# Binder design against a Sphingomonas PEP-CTERM protein

The target is a PEP-CTERM sorting domain-containing protein from Sphingomonas.

Target sequence: MKRLKTILAGAAMVAGAYAVTGTAQAATYVCGATGTCSFDGTTGGFSNVRRSAGATASDTFKITLPTAGQVKLTFTTANLTFLSASFNGVNFTPVAGVEKIFNIAAGGTYDLLVSVKNNTSRVASYSSTIDFVAVPEPAAWGMMIAGVGMAGAALRRRRRAPRAAMA

Starting minibinder: NPSFPAAARQFILDILYIYDLEDQLRAVRRSGSPGARRVARQLEQALDAQRILTAINFIIFLRAFEEEIRRRRENQ

Structure prediction before any mutation:
Amino acid sequence: MKRLKTILAGAAMVAGAYAVTGTAQAATYVCGATGTCSFDGTTGGFSNVRRSAGATASDTFKITLPTAGQVKLTFTTANLTFLSASFNGVNFTPVAGVEKIFNIAAGGTYDLLVSVKNNTSRVASYSSTIDFVAVPEPAAWGMMIAGVGMAGAALRRRRRAPRAAMA
Amino acid sequence: NPSFPAAARQFILDILYIYDLEDQLRAVRRSGSPGARRVARQLEQALDAQRILTAINFIIFLRAFEEEIRRRRENQ
């Protein structure tokens, strides 16, 4: 009993020290051409997102998509715990090595929110791939169809051939 | 100037972090996703940087060891 109380008091001091120094970390990354997160509109990802011993972090990755399509995310870590994530209003819990697929109705900039906990006594990190398969927007399909039709009609109706006969 | 125990601890933590990055790199390479190539290159760059930092902290550790020995000889 006395030795157990001494051990628990010592463990409480260590846990208290981590709780006192246990930080909430937050970072926002724009997934552009370079940096921690990079994404070219088709492929990319982020890597080596470092979190201090004992820290909880809520990170944001801003991903610019060119069109409607599918976003595919695959997370990895050695020593972090994924608490939660959100993308395009869809909540999920990342599982290391398991691909998650999200349907996106339009191009634009979307936020990937990730919450992690480093339950270890040392620095840990996480990474993810970001892959995108585009599907043209319905309006773009209409403009492409109309453009092809207009070009074809213009070639068939060139003034030099048919309209000169009417004049 | 870190103490010898602090320098030794930091060097060990640096080595362990190299192992963590190597584990992540292997997992990314196995994933088969198109983005894996880019993320793997980023992790390789992070490993190179960590290896340099670890080498620097190894030198700091050796200096701290030398200074500790010198202090013990002076205190005899």

All structures and binding effects described here are calculated, not measured.

## The two binder helices

Q: How does the starting binder respond to L16→H + A36→L?

A: Computed binding goes down. In helix 1, H16 meets target R122 as leucine did. In helix 2, A36 only grazed target T129, whereas L36 rests on target T74 and T76. The binder shifts, and its Y17 loses a hydrogen bond to target N48. As with every candidate that falls short, the swaps are discarded and the running best stays.

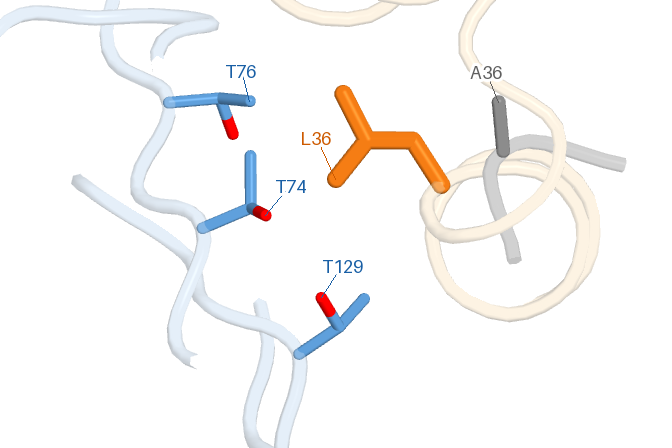
A36→L near target T74, T76 and T129, with the old side chain gray, the new one orange and target residues blue. Throughout, dashed lines are the polar contacts of just the one model drawn; some don't hold up in repeat predictions, and the text doesn't count them.

Q: What about G35→R + Q42→H, both in helix 2?

A: This candidate is a far poorer predicted binder and has no reliable placement. Previously, the G35 backbone hydrogen-bonded to target D131, and Q42 to target S38 and S47. Arginine may crowd a close backbone approach, while histidine may lack glutamine's reach.

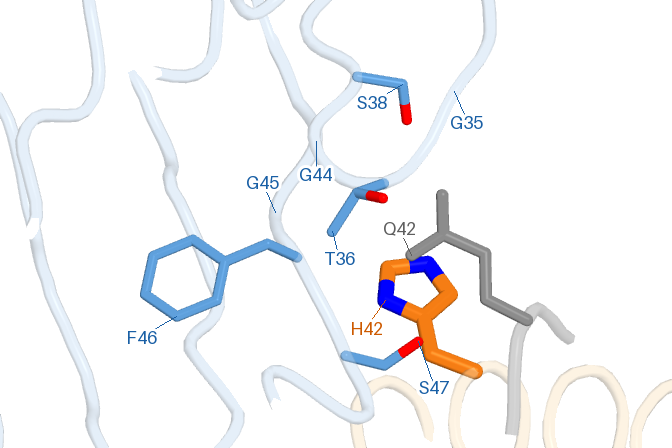
Q42→H beside target S38 and S47.

Q: How does A36→F + Q42→N fare?

A: The calculation strongly disfavors it and leaves the binding mode uncertain. Asparagine keeps the amide but is a carbon shorter, perhaps too short to bridge target S38 and S47. The bulky ring at binder position 36 could also be responsible.

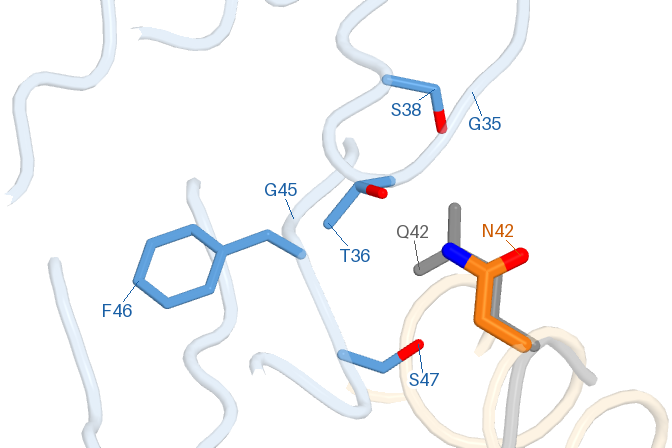
Q42→N near target S38 and S47.

Q: What follows from N1→Q + R38→N?

A: The candidate is predicted to bind better and becomes the running best. Binder position 1 has no lasting target contact either way. N38 gives up arginine's salt bridge to target D40 but still touches target G44. Binder Q42 adds hydrogen bonds to the backbone of target G45 and S47, which may compensate.

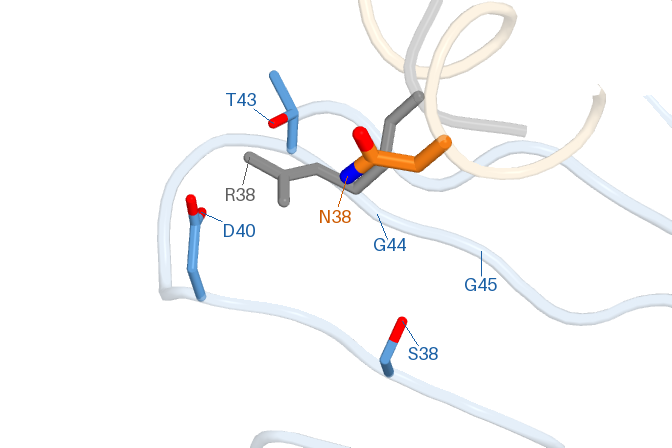
R38→N near target D40 and G44.

Q: With those swaps carried forward, what does G35→Y + L43→A do?

A: It is predicted to bind worse. Y35 lies against target G44, G45, F46 and T129 and hydrogen-bonds to the G45 backbone, but the bond to target D131 disappears. A43 loses leucine's contact with target S47. The binder docks differently, so the new contacts come at the expense of old ones.

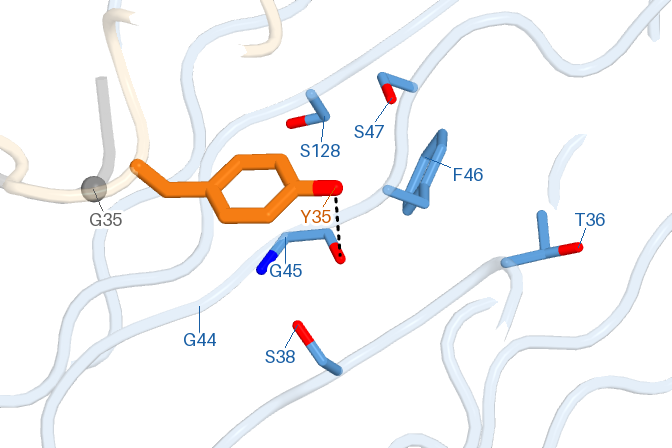
G35→Y beside target G44, G45 and F46.

## Helix 1 and the target's strands and loops

Q: What is the effect of L21→M + Q24→Y?

A: Computed binding falls sharply, and no dependable arrangement emerges. L21 only brushed the target, but Q24 lay against target T76 and T77 and hydrogen-bonded to target S125 and S127. A rigid tyrosine probably cannot reproduce that amide network, though the swaps are not separated.

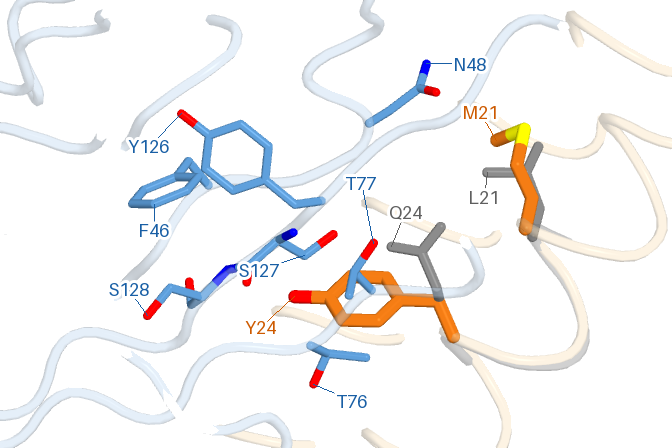
Q24→Y + L21→M near target N48, T76, T77 and S127.

Q: How does L16→Q + A46→E compare?

A: The pair is predicted to be severely damaging, with no trustworthy docking. L16 rested on target R122, and A46, in helix 2, on target N48. Glutamine offers less nonpolar surface to the arginine's stem, and glutamate may be too large for alanine's spot.

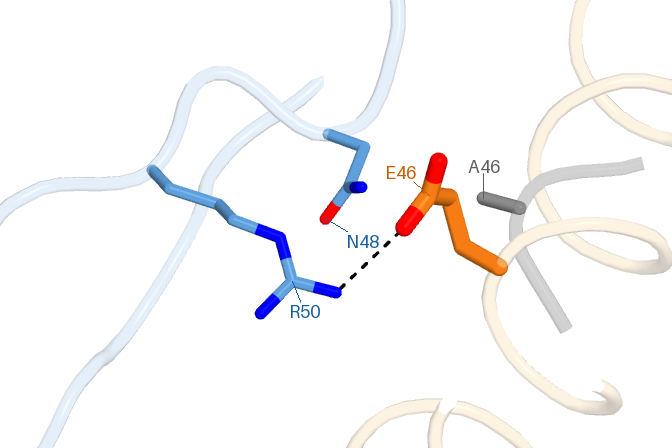
A46→E near target N48 and R50.

Q: And L13→N + D20→A?

A: This is a much poorer predicted binder, whose position cannot be pinned down. L13 leaned on target R122. D20 formed a salt bridge with that arginine, hydrogen-bonded to target N79 and touched target A78. Alanine can supply neither polar interaction, making it the likelier cause.

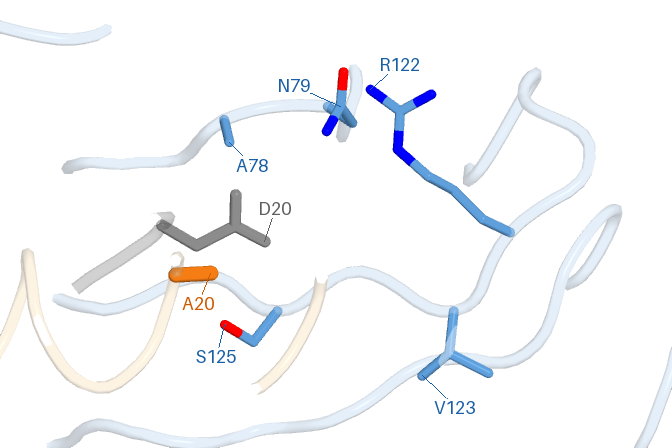
D20→A near target A78, N79 and R122.

## Helix 2 and the loop around target R122

Q: What happens with P34→L + Q42→H?

A: The calculation disfavors it heavily. L34 loses proline's contact with target D131. H42 trades glutamine's hydrogen bonds to target S38, G45 and S47 for one to the target F46 backbone and a contact with target T129. The binder moves, and its L13 and L16 leave target R122.

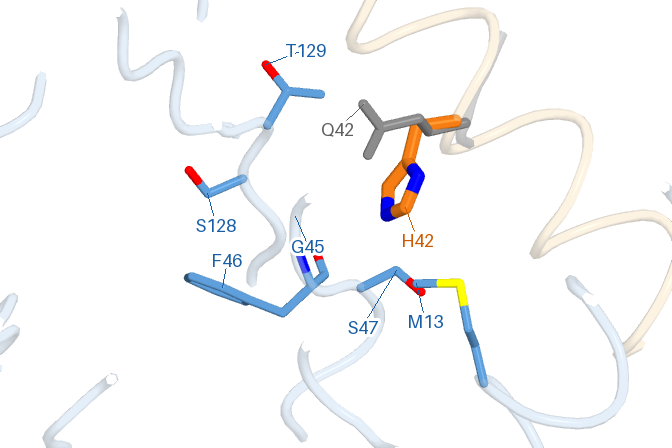
Q42→H near target F46, S47 and T129.

Q: Where does L13→D + N38→R lead?

A: Computed binding goes up, and this candidate becomes the running best. The restored R38 regains its salt bridge to target D40 and hydrogen-bonds to target S38. D13 sits against target R122 as leucine did, while binder R9 gains a hydrogen bond to the target S121 backbone. A negative charge near R122 plausibly helps, although no salt bridge from D13 appears.

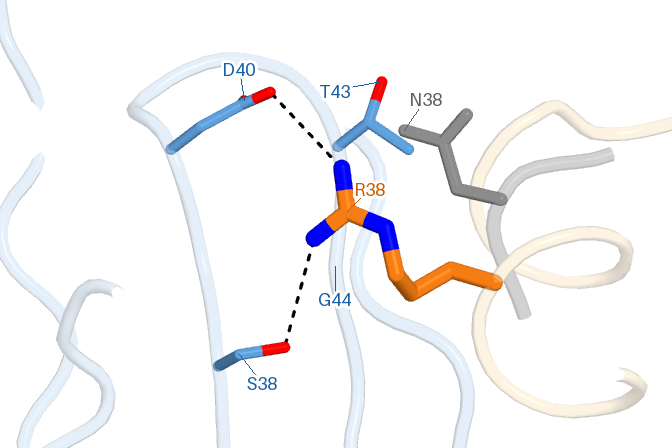
N38→R beside target S38 and D40.

Q: Starting from that design, what does D13→L + I56→R do?

A: It is a poorer predicted binder. L13 still touches target R122, but binder R9 loses its bond to target S121. Binder position 56 has no persistent target contact with either residue. This supports aspartate at 13, although R56 might affect the binder's own fold.

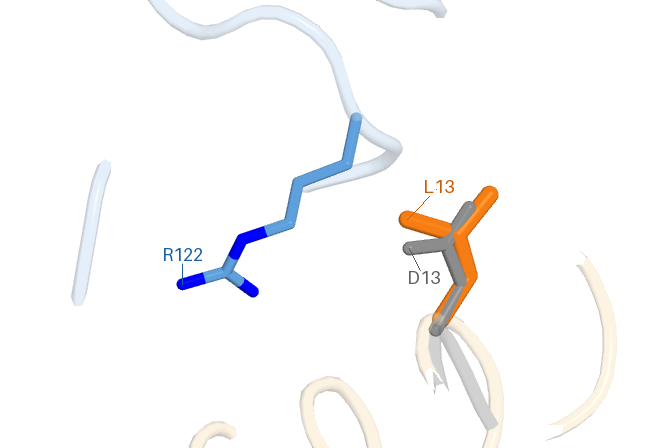
D13→L beside target R122.

Q: How is P34→K + A36→L received?

A: It is predicted to bind far worse, without a convincing docked structure. P34 rested on target T43, while A36 skimmed target T129 and D131. Proline may help define the start of helix 2, and larger side chains here could disturb its close approach.

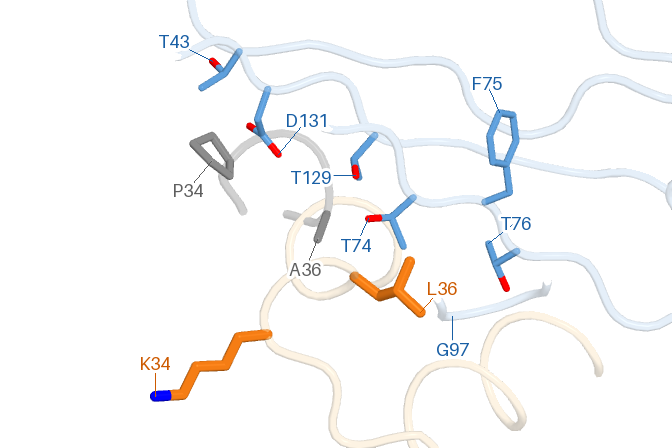
A36→L + P34→K near target T43, T129 and D131.

Q: What comes of R38→M + Q42→I?

A: Computed binding drops steeply. M38 touches target S38 and G44, and I42 touches target S47, but their predecessors' hydrogen bonds and the salt bridge to target D40 are gone. Nonpolar packing seems a poor substitute on this polar surface. Since N38 was favored without that salt bridge, losing Q42 may matter more.

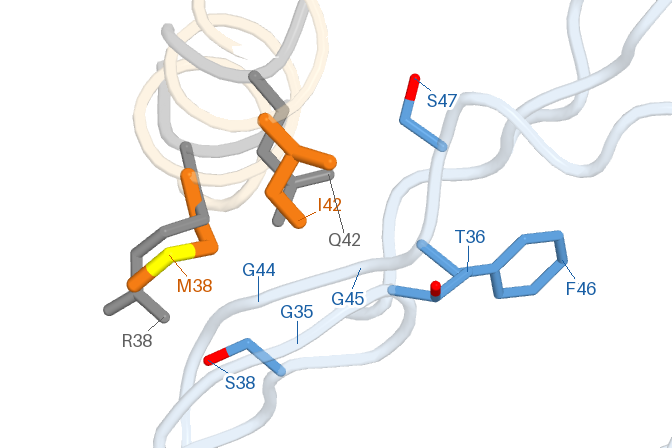
Q42→I + R38→M near target S38, G44 and S47.

## Helix 1 and target S121 to S125

Q: What does the calculation make of Y17→M + P34→V?

A: It disfavors the pair. M17 retains contact with target R50, V123 and A124 but, lacking a hydroxyl, loses tyrosine's hydrogen bonds to target N48 and S125. V34 still meets target T43 and adds a backbone bond to target D131. The loss at 17 is the more apparent explanation.

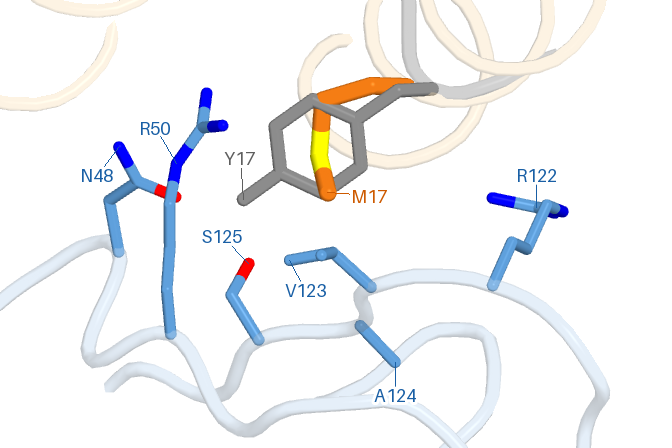
Y17→M near target N48, R50 and S125.

Q: How does D13→Y + I52→L turn out?

A: The swaps are predicted to be damaging. Y13 remains against target R122, but the bond from binder R9 to target S121 disappears, as it did with leucine. Binder position 52 goes from no stable contact to grazing target I7. Aspartate's charge may be what is missed.

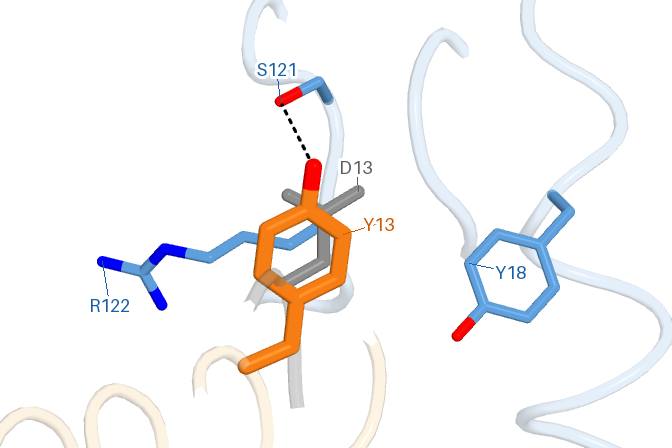
D13→Y near target S121 and R122.

Q: What is the result of D20→A + G35→E?

A: The candidate is a far poorer predicted binder, with no credible placement. A20 forfeits the polar links to target N79 and R122. E35 introduces bulk and negative charge where glycine's backbone bonded to the acidic target D131. Either could explain the decline.

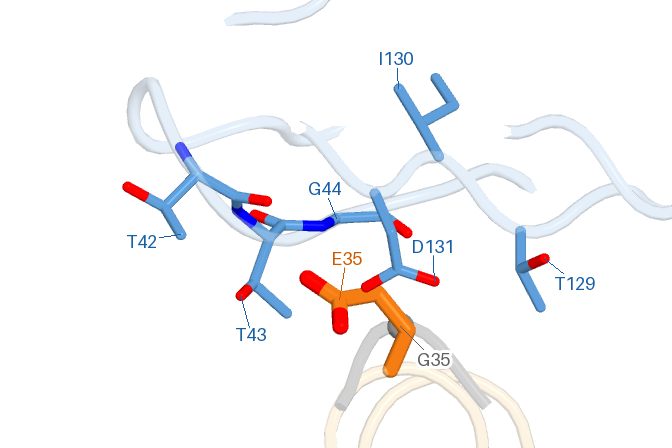
G35→E near target T43, T129 and D131.

## The whole interface

The best design overall carries N1→Q + L13→D, with R38 back as it began. It is predicted to bind far better than the starting design, and its interface is modelled with confidence.

Final minibinder: QPSFPAAARQFIDDILYIYDLEDQLRAVRRSGSPGARRVARQLEQALDAQRILTAINFIIFLRAFEEEIRRRRENQ

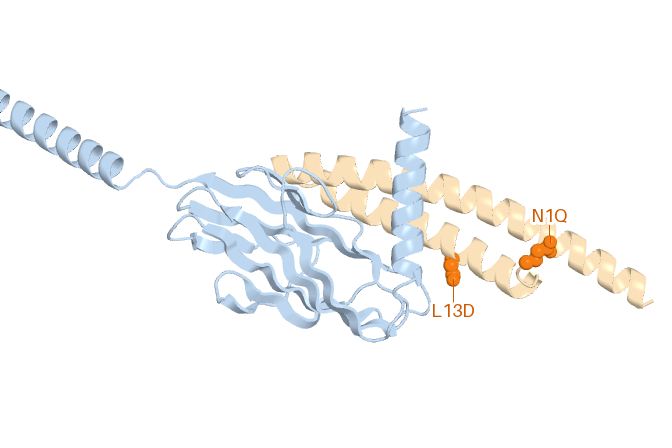
The final complex, with the target pale blue, the binder pale orange and side chains that differ from the start as orange spheres.

Because the swaps come in pairs, preferences at individual positions remain inferences. On binder helix 1, the predictions favor aspartates at 13 and 20 and leucine at 16 around target R122, with R9 reaching target S121. They also favor side chains that both pack and hydrogen-bond: Y17 against target N48 and S125, and Q24 against target S125 and S127.

On binder helix 2, they favor P34, G35 and A36 near target T43, T129 and D131, glutamine at 42 for target S38 and S47, leucine at 43 and a small residue at 46. Position 38 accepts a polar arginine or asparagine. The calculations argue against bulk at the start of this helix, against replacing D20 or Q42, and against trading hydrogen bonds for nonpolar contact.